The target is a protein from Sphingopyxis sp. QXT-31 that contains a surface-adhesin protein E-like domain.

Target sequence: MRAMMGMLAIAGAFGMAVPAMAQDWTFVTESDAGSVHYYDSASLKRSGGKVTFWSREDARNADVEDDYPLVSDALEEIDCAADKLRLIEIVDRDDQYQEVERFDFRSEVVWNAIAPNTVAASKRSAVCK

The site combines strands and loops with many acidic residues. The binder is a nanobody of 125 residues, which reaches it through CDR1 and CDR3.

Starting binder: QVQLVESGGGLVQTGGSLRLSCAASGRTLKRYAVGWFRQAPGKEREFVSSIVWSDGSTFYANSVKGRFTISRDNAKNTVYLQMNSLKAEDTAVYYCAAVRLGVTDVISEKFYHYWGQGTQVTVSS

Backbone model:
């Protein structure tokens, strides 16, 4: 894991803001099927005990023989007090991270309990301090 | 993009059987559930049955439990609806639909993104 220390030095010299496209994919866990799960720590937004963030499932090294997208990003919200999760949006991407399909769930909010020993539980532990 | 094409509809007598097919193309269904919905004349479209592709979990409307069976064939990228003991009230246009998994509800039609054009089932006495 290499730090971006050279970038910080450049930004510090002129007091420049972090670039608008900054992302910080932090490892969360790996599934039994070989998918690797991350969250974007730069996307975290905290309000009233809830956390909204982008997560990523990377299935490029999993057993995939099909033509479906190998990377999926999701905009998620966790209610840390109620221990529940909802999906707001999903973006399926190809192996070059280009969007191939997008799904919006904002019109129908569904909160799901976070079961123990799941990827969702690992995400909760990472984002709910 | 997922394209869905239904087939197997037709005219059948009360007590008879039909098998509907929903052939999918464009993408694997591994991240989807596939559902059957039906709409009788003058009625709202209603849920019939659905199957989660990845684990084979199935769901049925109470009105069809024990008479209808949903199944899938991975090799053909196809979902089947076996309809037995057909009744006049089963007369409807049957639609196949697909929903991207990430939603816990595979029954509500409002979550389904992809729809076939429908196949007519007519049950006569």

Numbering runs sequentially along each chain and follows no antibody scheme. Both the structures and the binding effects described here come from computation, not measurement.

In the starting complex, binder Arg27, Arg31 and Arg100 form salt bridges with target Glu101, Glu57 and Asp92, respectively, while binder Val103, Phe111 and His113 rest on a patch around target Phe105. Each variant is made from, and compared with, the template, meaning the best design so far.

## Variant 1: positions 100, 104 and 110

Carrying Arg100Lys/Thr104His/Lys110Asp, the binder is predicted to attach far less firmly. In the template's CDR3, Arg100 pairs with target Asp92, hydrogen-bonds to Ser72 and lies against Ile90 and Phe103. Binder Thr104 hydrogen-bonds to target Asn112, and binder Lys110 pairs with target Glu108. The variant cannot be placed reliably. Lysine lacks arginine's broad guanidinium group, histidine is bulkier than threonine, and aspartate could repel the glutamate, so any of the mutations may be responsible.

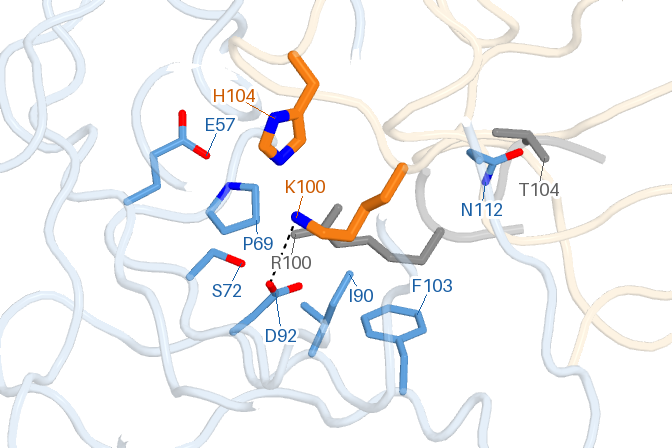
Arg100Lys and Thr104His near target Ser72, Asp92 and Asn112, with old side chains gray, new ones orange and target residues blue. Only one of the repeated predictions is pictured each time, with dashes for its possible hydrogen bonds; some don't hold up in repeat predictions, and the text doesn't count them.

## Variant 2: position 32

With Tyr32Lys, the binder is greatly impaired in predicted binding. The CDR1 tyrosine hydrogen-bonds to target Glu101, and the lysine variant yields no dependable model of the complex. Although lysine complements the glutamate's charge, it probably cannot replace a rigid ring that holds a hydroxyl in position.

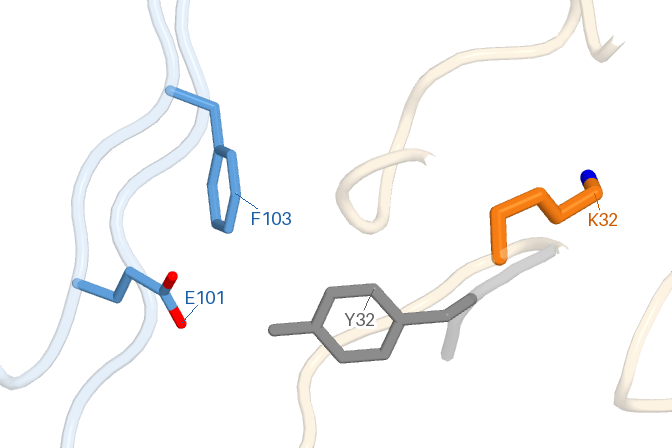
Tyr32Lys, overlaid on the template's pose, with target Glu101 and Phe103.

## Variant 3: position 31

Should the binder carry Arg31Gln, its computed affinity falls sharply. Arg31 in CDR1 forms a salt bridge with target Glu57, which the shorter, neutral glutamine cannot make. The variant's orientation is uncertain, but the lost charge pair is a plausible contributor.

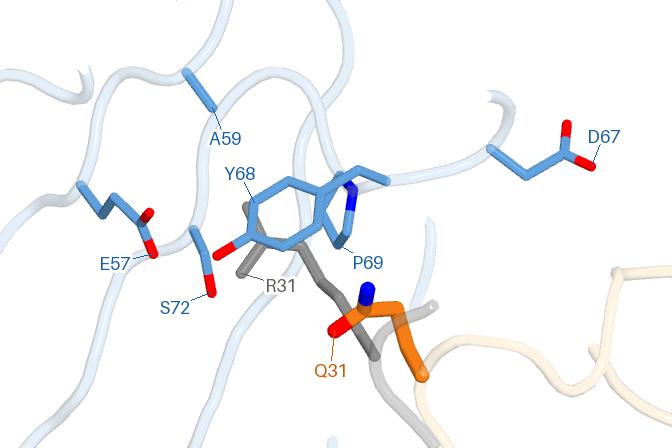
Arg31Gln near target Glu57, Tyr68 and Pro69.

## Variant 4: position 110

Carrying Lys110Ile, the binder is expected to attach less firmly. The CDR3 lysine lies along target Glu108 and pairs with its charge. No reliable arrangement emerges with isoleucine, whose branched hydrocarbon seems a poor partner for a carboxylate.

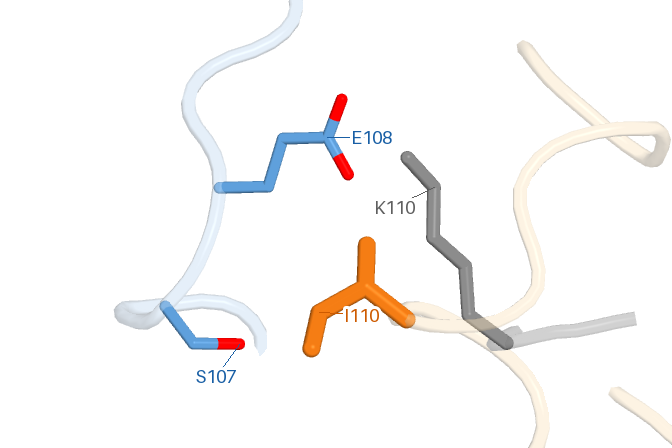
Lys110Ile beside target Ser107 and Glu108.

## Variant 5: position 103

With Val103Ile, predicted binding is essentially unchanged. The CDR3 valine touches target Phe105, and isoleucine keeps this contact while also reaching target Leu87. The hydrophobic patch appears to accommodate the extra carbon without rewarding it, and the template keeps valine.

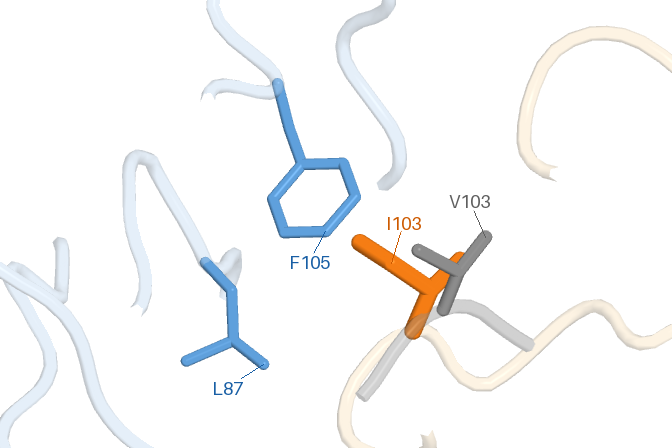
Val103Ile with target Leu87 and Phe105.

## Variant 6: position 114

Should the binder carry Tyr114Val, its modelled affinity falls. Tyr114 in CDR3 rests against target Glu101 and hydrogen-bonds to it. The valine variant has no well-defined placement, and its short, nonpolar side chain presumably gives up both the reach and the hydroxyl that suit this glutamate.

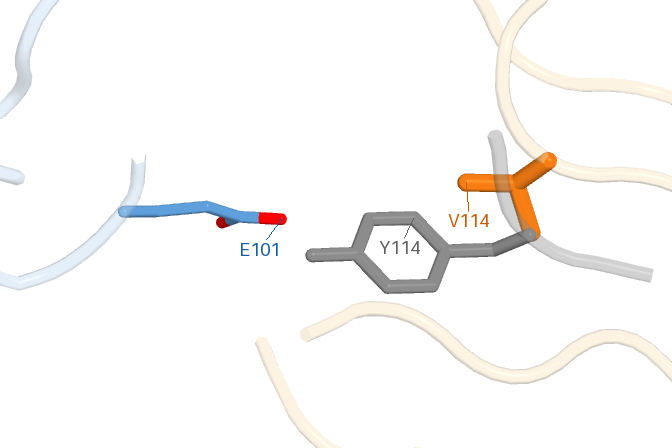
Tyr114Val beside target Glu101.

## Variant 7: position 30

Carrying Lys30Gly, the binder is predicted to attach more firmly. The CDR1 lysine only grazes target Asp66, and glycine only grazes target Tyr68, so direct contacts do not explain the gain. Glycine permits backbone angles unfavorable to other residues and may let CDR1 settle better against the target loop. This variant becomes the template.

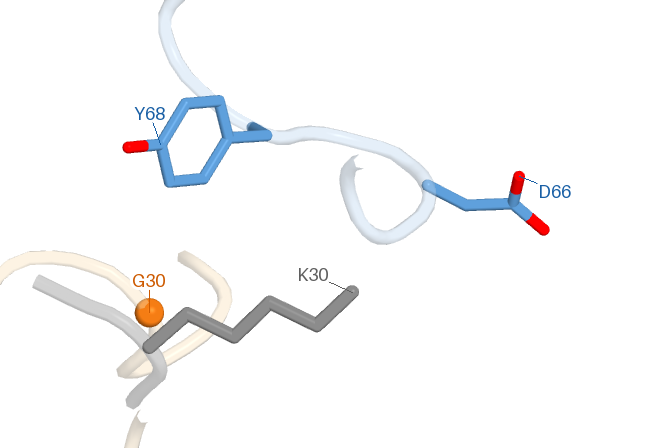
Lys30Gly near target Asp66 and Tyr68.

## Variant 8: positions 28, 108 and 111

With Thr28Ser/Ser108Asn/Phe111Leu, the binder is improved in predicted binding. In CDR1, Thr28 now lies against target Asp67; serine preserves that contact and adds a hydrogen bond to target Glu65. In CDR3, Ser108 has no persistent partner, whereas asparagine touches and hydrogen-bonds to target Glu108. Leucine at binder position 111 retains phenylalanine's contacts with target Glu108 and Val110 and also meets Phe105.

Polar donors suit the carboxylates, and leucine suits the hydrophobic patch, but this comparison cannot divide the credit. All three mutations enter the template.

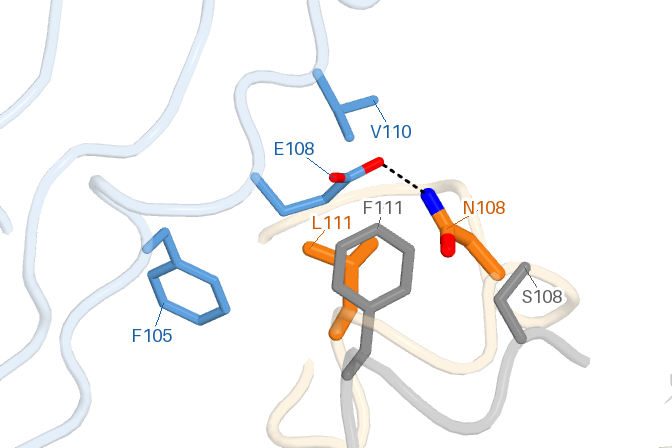
Phe111Leu and Ser108Asn with target Phe105, Glu108 and Val110.

## Variant 9: positions 26, 28 and 32

Should the binder carry Gly26Lys/Ser28His/Tyr32Lys, its expected affinity drops steeply. Within CDR1, Gly26 brushes target Asp67, Ser28 engages Glu65 and Asp67, and Tyr32 hydrogen-bonds to Glu101 while now also touching Phe103. The variant's contacts cannot be assigned with confidence. Tyr32Lys alone caused a large predicted loss earlier and could account for this one, leaving the other mutations unresolved.

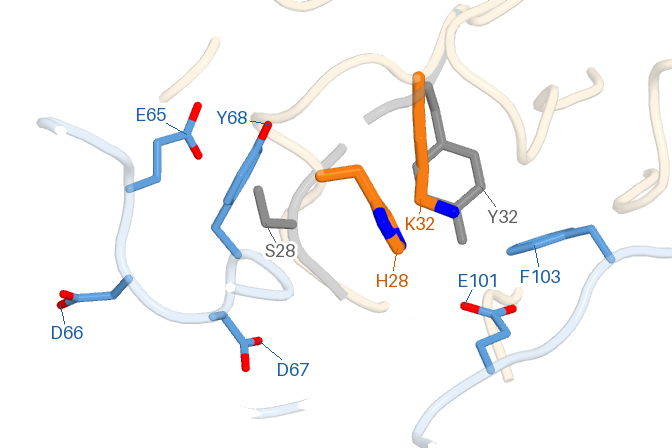
Ser28His and Tyr32Lys, overlaid on the template's pose, near target Glu65, Asp67, Glu101 and Phe103.

## Variant 10: positions 27, 31 and 101

Carrying Arg27Ile/Arg31Lys/Leu101Arg, the binder is predicted to attach much less firmly. Binder Arg27 pairs with target Glu101. Binder Arg31, besides pairing with Glu57, now lies against target Tyr68 and Pro69 and hydrogen-bonds to the proline's backbone. Leu101 in CDR3 makes only glancing contact with target Ile90.

No trustworthy complex results. The template's net charge is preserved, which suggests that the placement and shape of the charged groups matter, although no single mutation can be blamed.

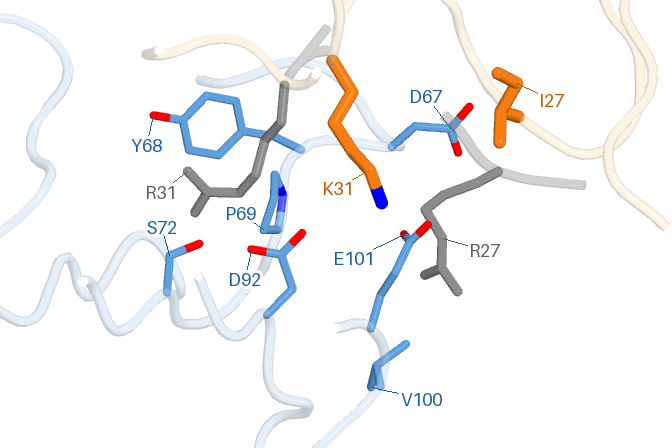
Arg31Lys and Arg27Ile near target Tyr68, Pro69 and Glu101.

## Variant 11: position 101

With Leu101Ile, computed binding stays about level. Both CDR3 side chains just skim target Ile90. Moving a branch within a hydrophobic residue probably matters little at so marginal a contact, and leucine stays in the template.

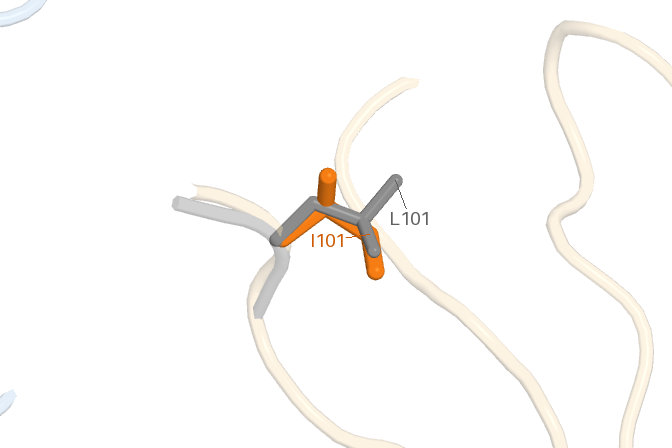
Leu101Ile, with no target residue close enough to be drawn.

## Variant 12: position 99

Should the binder carry Val99Lys, its predicted affinity holds roughly steady. Neither residue at this CDR3 position makes lasting contact with the target, although binder Val103 gains a contact with target Val110. A positive charge without a partner seems to offer little, even at an acidic site. The mutation is not retained.

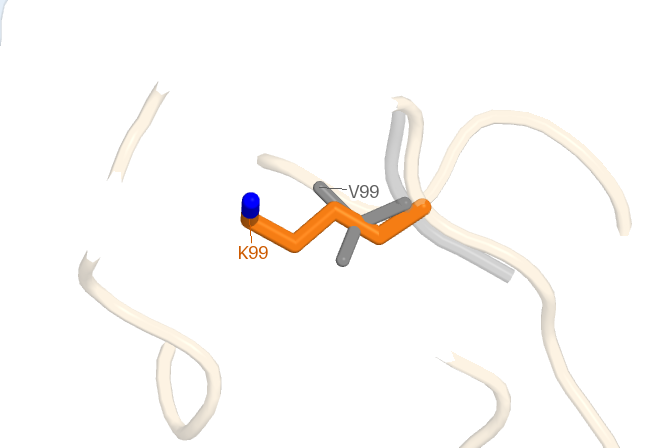
Val99Lys, with no target residue near enough to be shown.

## Variant 13: positions 26, 100 and 105

Carrying Gly26Asn/Arg100Ser/Asp105Glu, the binder is expected to attach far less firmly. Binder Gly26 sits at the fringe of the interface by target Asp67, as does binder Asp105 by target Val110 and Asn112. Arg100, in contrast, engages target Ser72, Ile90, Asp92 and Phe103. The variant cannot be positioned reliably. Serine lacks arginine's length and charge, making that mutation the likeliest cause, though it is not tested alone.

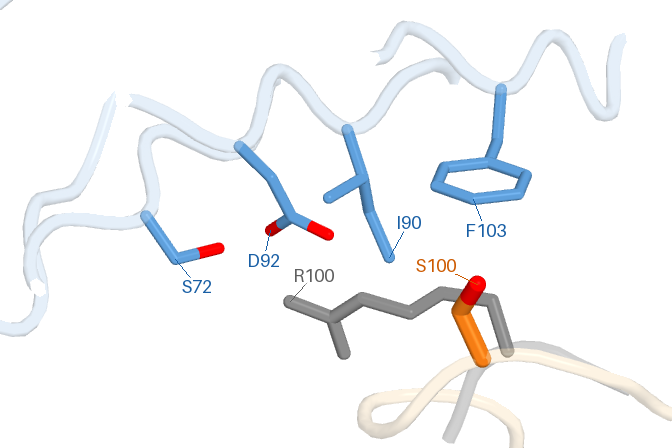
Arg100Ser, overlaid on the template's pose, with target Ser72, Ile90, Asp92 and Phe103.

## Variant 14: position 28

With Ser28Thr, the binder is about unchanged in modelled binding. The restored threonine keeps the hydrogen bond to target Glu65 but no longer rests on Asp67. Either small hydroxyl side chain appears to serve, suggesting that the gain in variant 8 owes more to its CDR3 mutations. The template keeps serine.

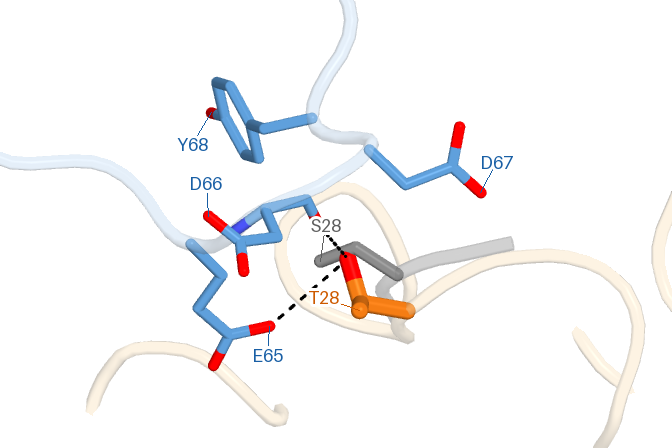
Ser28Thr near target Glu65, Asp66, Asp67 and Tyr68.

## Variant 15: position 31

Should the binder carry Arg31Ile, its predicted affinity falls. Isoleucine still lies against target Tyr68 and Pro69, but loses the salt bridge to Glu57 and the hydrogen bond to the Pro69 backbone. Binder Arg27 and Ser28 gain hydrogen bonds to target Asp67, apparently without making up the difference. The loss is milder than with glutamine, perhaps because hydrophobic contact survives, although the templates differ. Both results point to the value of arginine's charged tip.

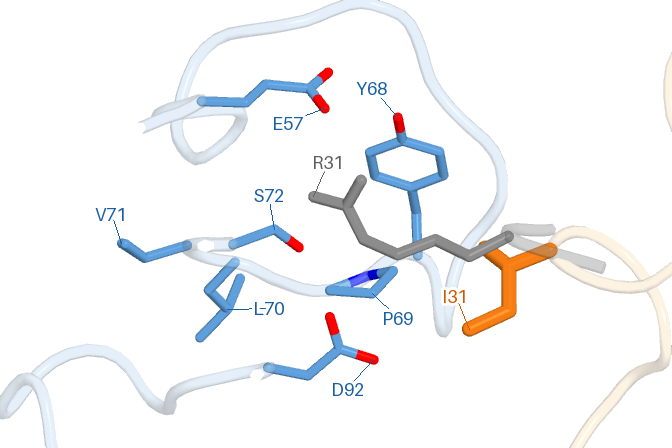
Arg31Ile with target Glu57, Tyr68 and Pro69.

## Variant 16: positions 27, 111 and 114

Carrying Arg27Met/Leu111Val/Tyr114Ile, the binder is predicted to attach far less firmly. In the template, Arg27 and Tyr114 both engage target Glu101, the tyrosine also touches Phe103, and Leu111 rests on target Phe105, Glu108 and Val110. The variant gives no credible model of the interface. Methionine and isoleucine remove polar partners of Glu101, and valine may fall short of the hydrophobic patch. The result agrees with Tyr114Val, but the individual effects cannot be separated.

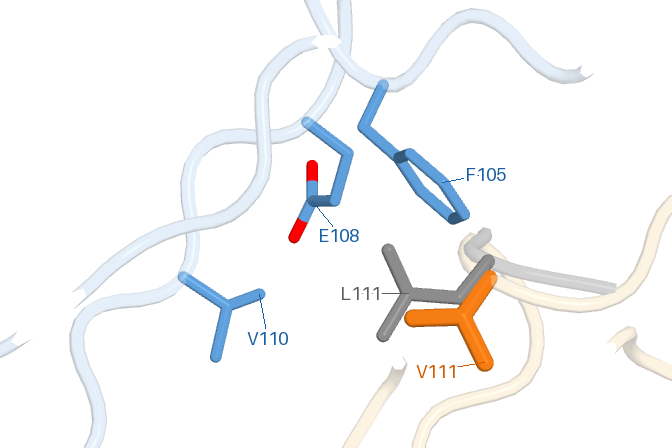
Leu111Val, overlaid on the template's pose, with target Phe105, Glu108 and Val110.

## The resulting design

The best design is variant 8, which differs from the start by Thr28Ser/Lys30Gly/Ser108Asn/Phe111Leu. Its predicted binding is far better than that of the starting nanobody, and its interface is modelled with moderate confidence.

Final binder: QVQLVESGGGLVQTGGSLRLSCAASGRSLGRYAVGWFRQAPGKEREFVSSIVWSDGSTFYANSVKGRFTISRDNAKNTVYLQMNSLKAEDTAVYYCAAVRLGVTDVINEKLYHYWGQGTQVTVSS

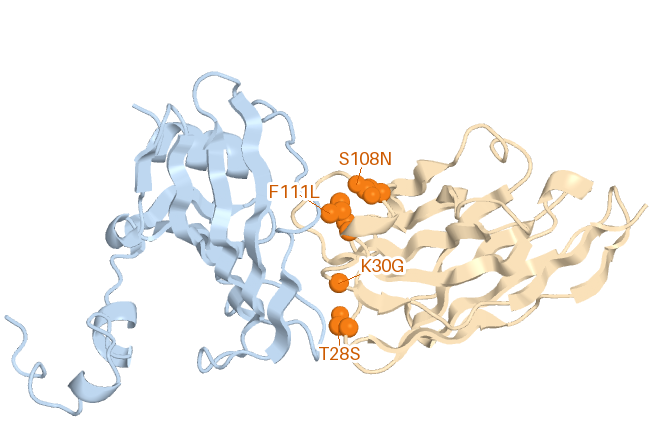
The whole final complex, with the target pale blue, the binder pale orange and side chains that differ from the start as orange spheres.

## What this target wants from a binder

The predictions favor well-placed partners for the target's carboxylates. Single mutations support arginine at binder position 31 for target Glu57, tyrosines at 32 and 114 for target Glu101, and lysine at 110 beside target Glu108, although that lysine touches the glutamate without a salt bridge in the final model. Binder Arg27, facing Glu101, and Arg100, spanning Ser72, Ile90, Asp92 and Phe103, also appear important, but are changed only alongside other residues.

The patch of target Leu87, Phe103, Phe105 and Val110 suits nonpolar contact, supplied by valine or isoleucine at binder position 103, leucine at 111 and the ring of His113. Around this core, the models favor glycine at binder position 30 and serine or threonine at 28, with Thr104 hydrogen-bonding to target Asn112 and Asn108 to target Glu108.

The predictions argue against replacing the charged or hydrogen-bonding partners of these carboxylates with aliphatic residues, trading Arg31 for glutamine, or exchanging Tyr32 for lysine. Positive charge in itself is not expected to be enough: the favored side chains have both the chemistry and the shape to meet a particular target residue.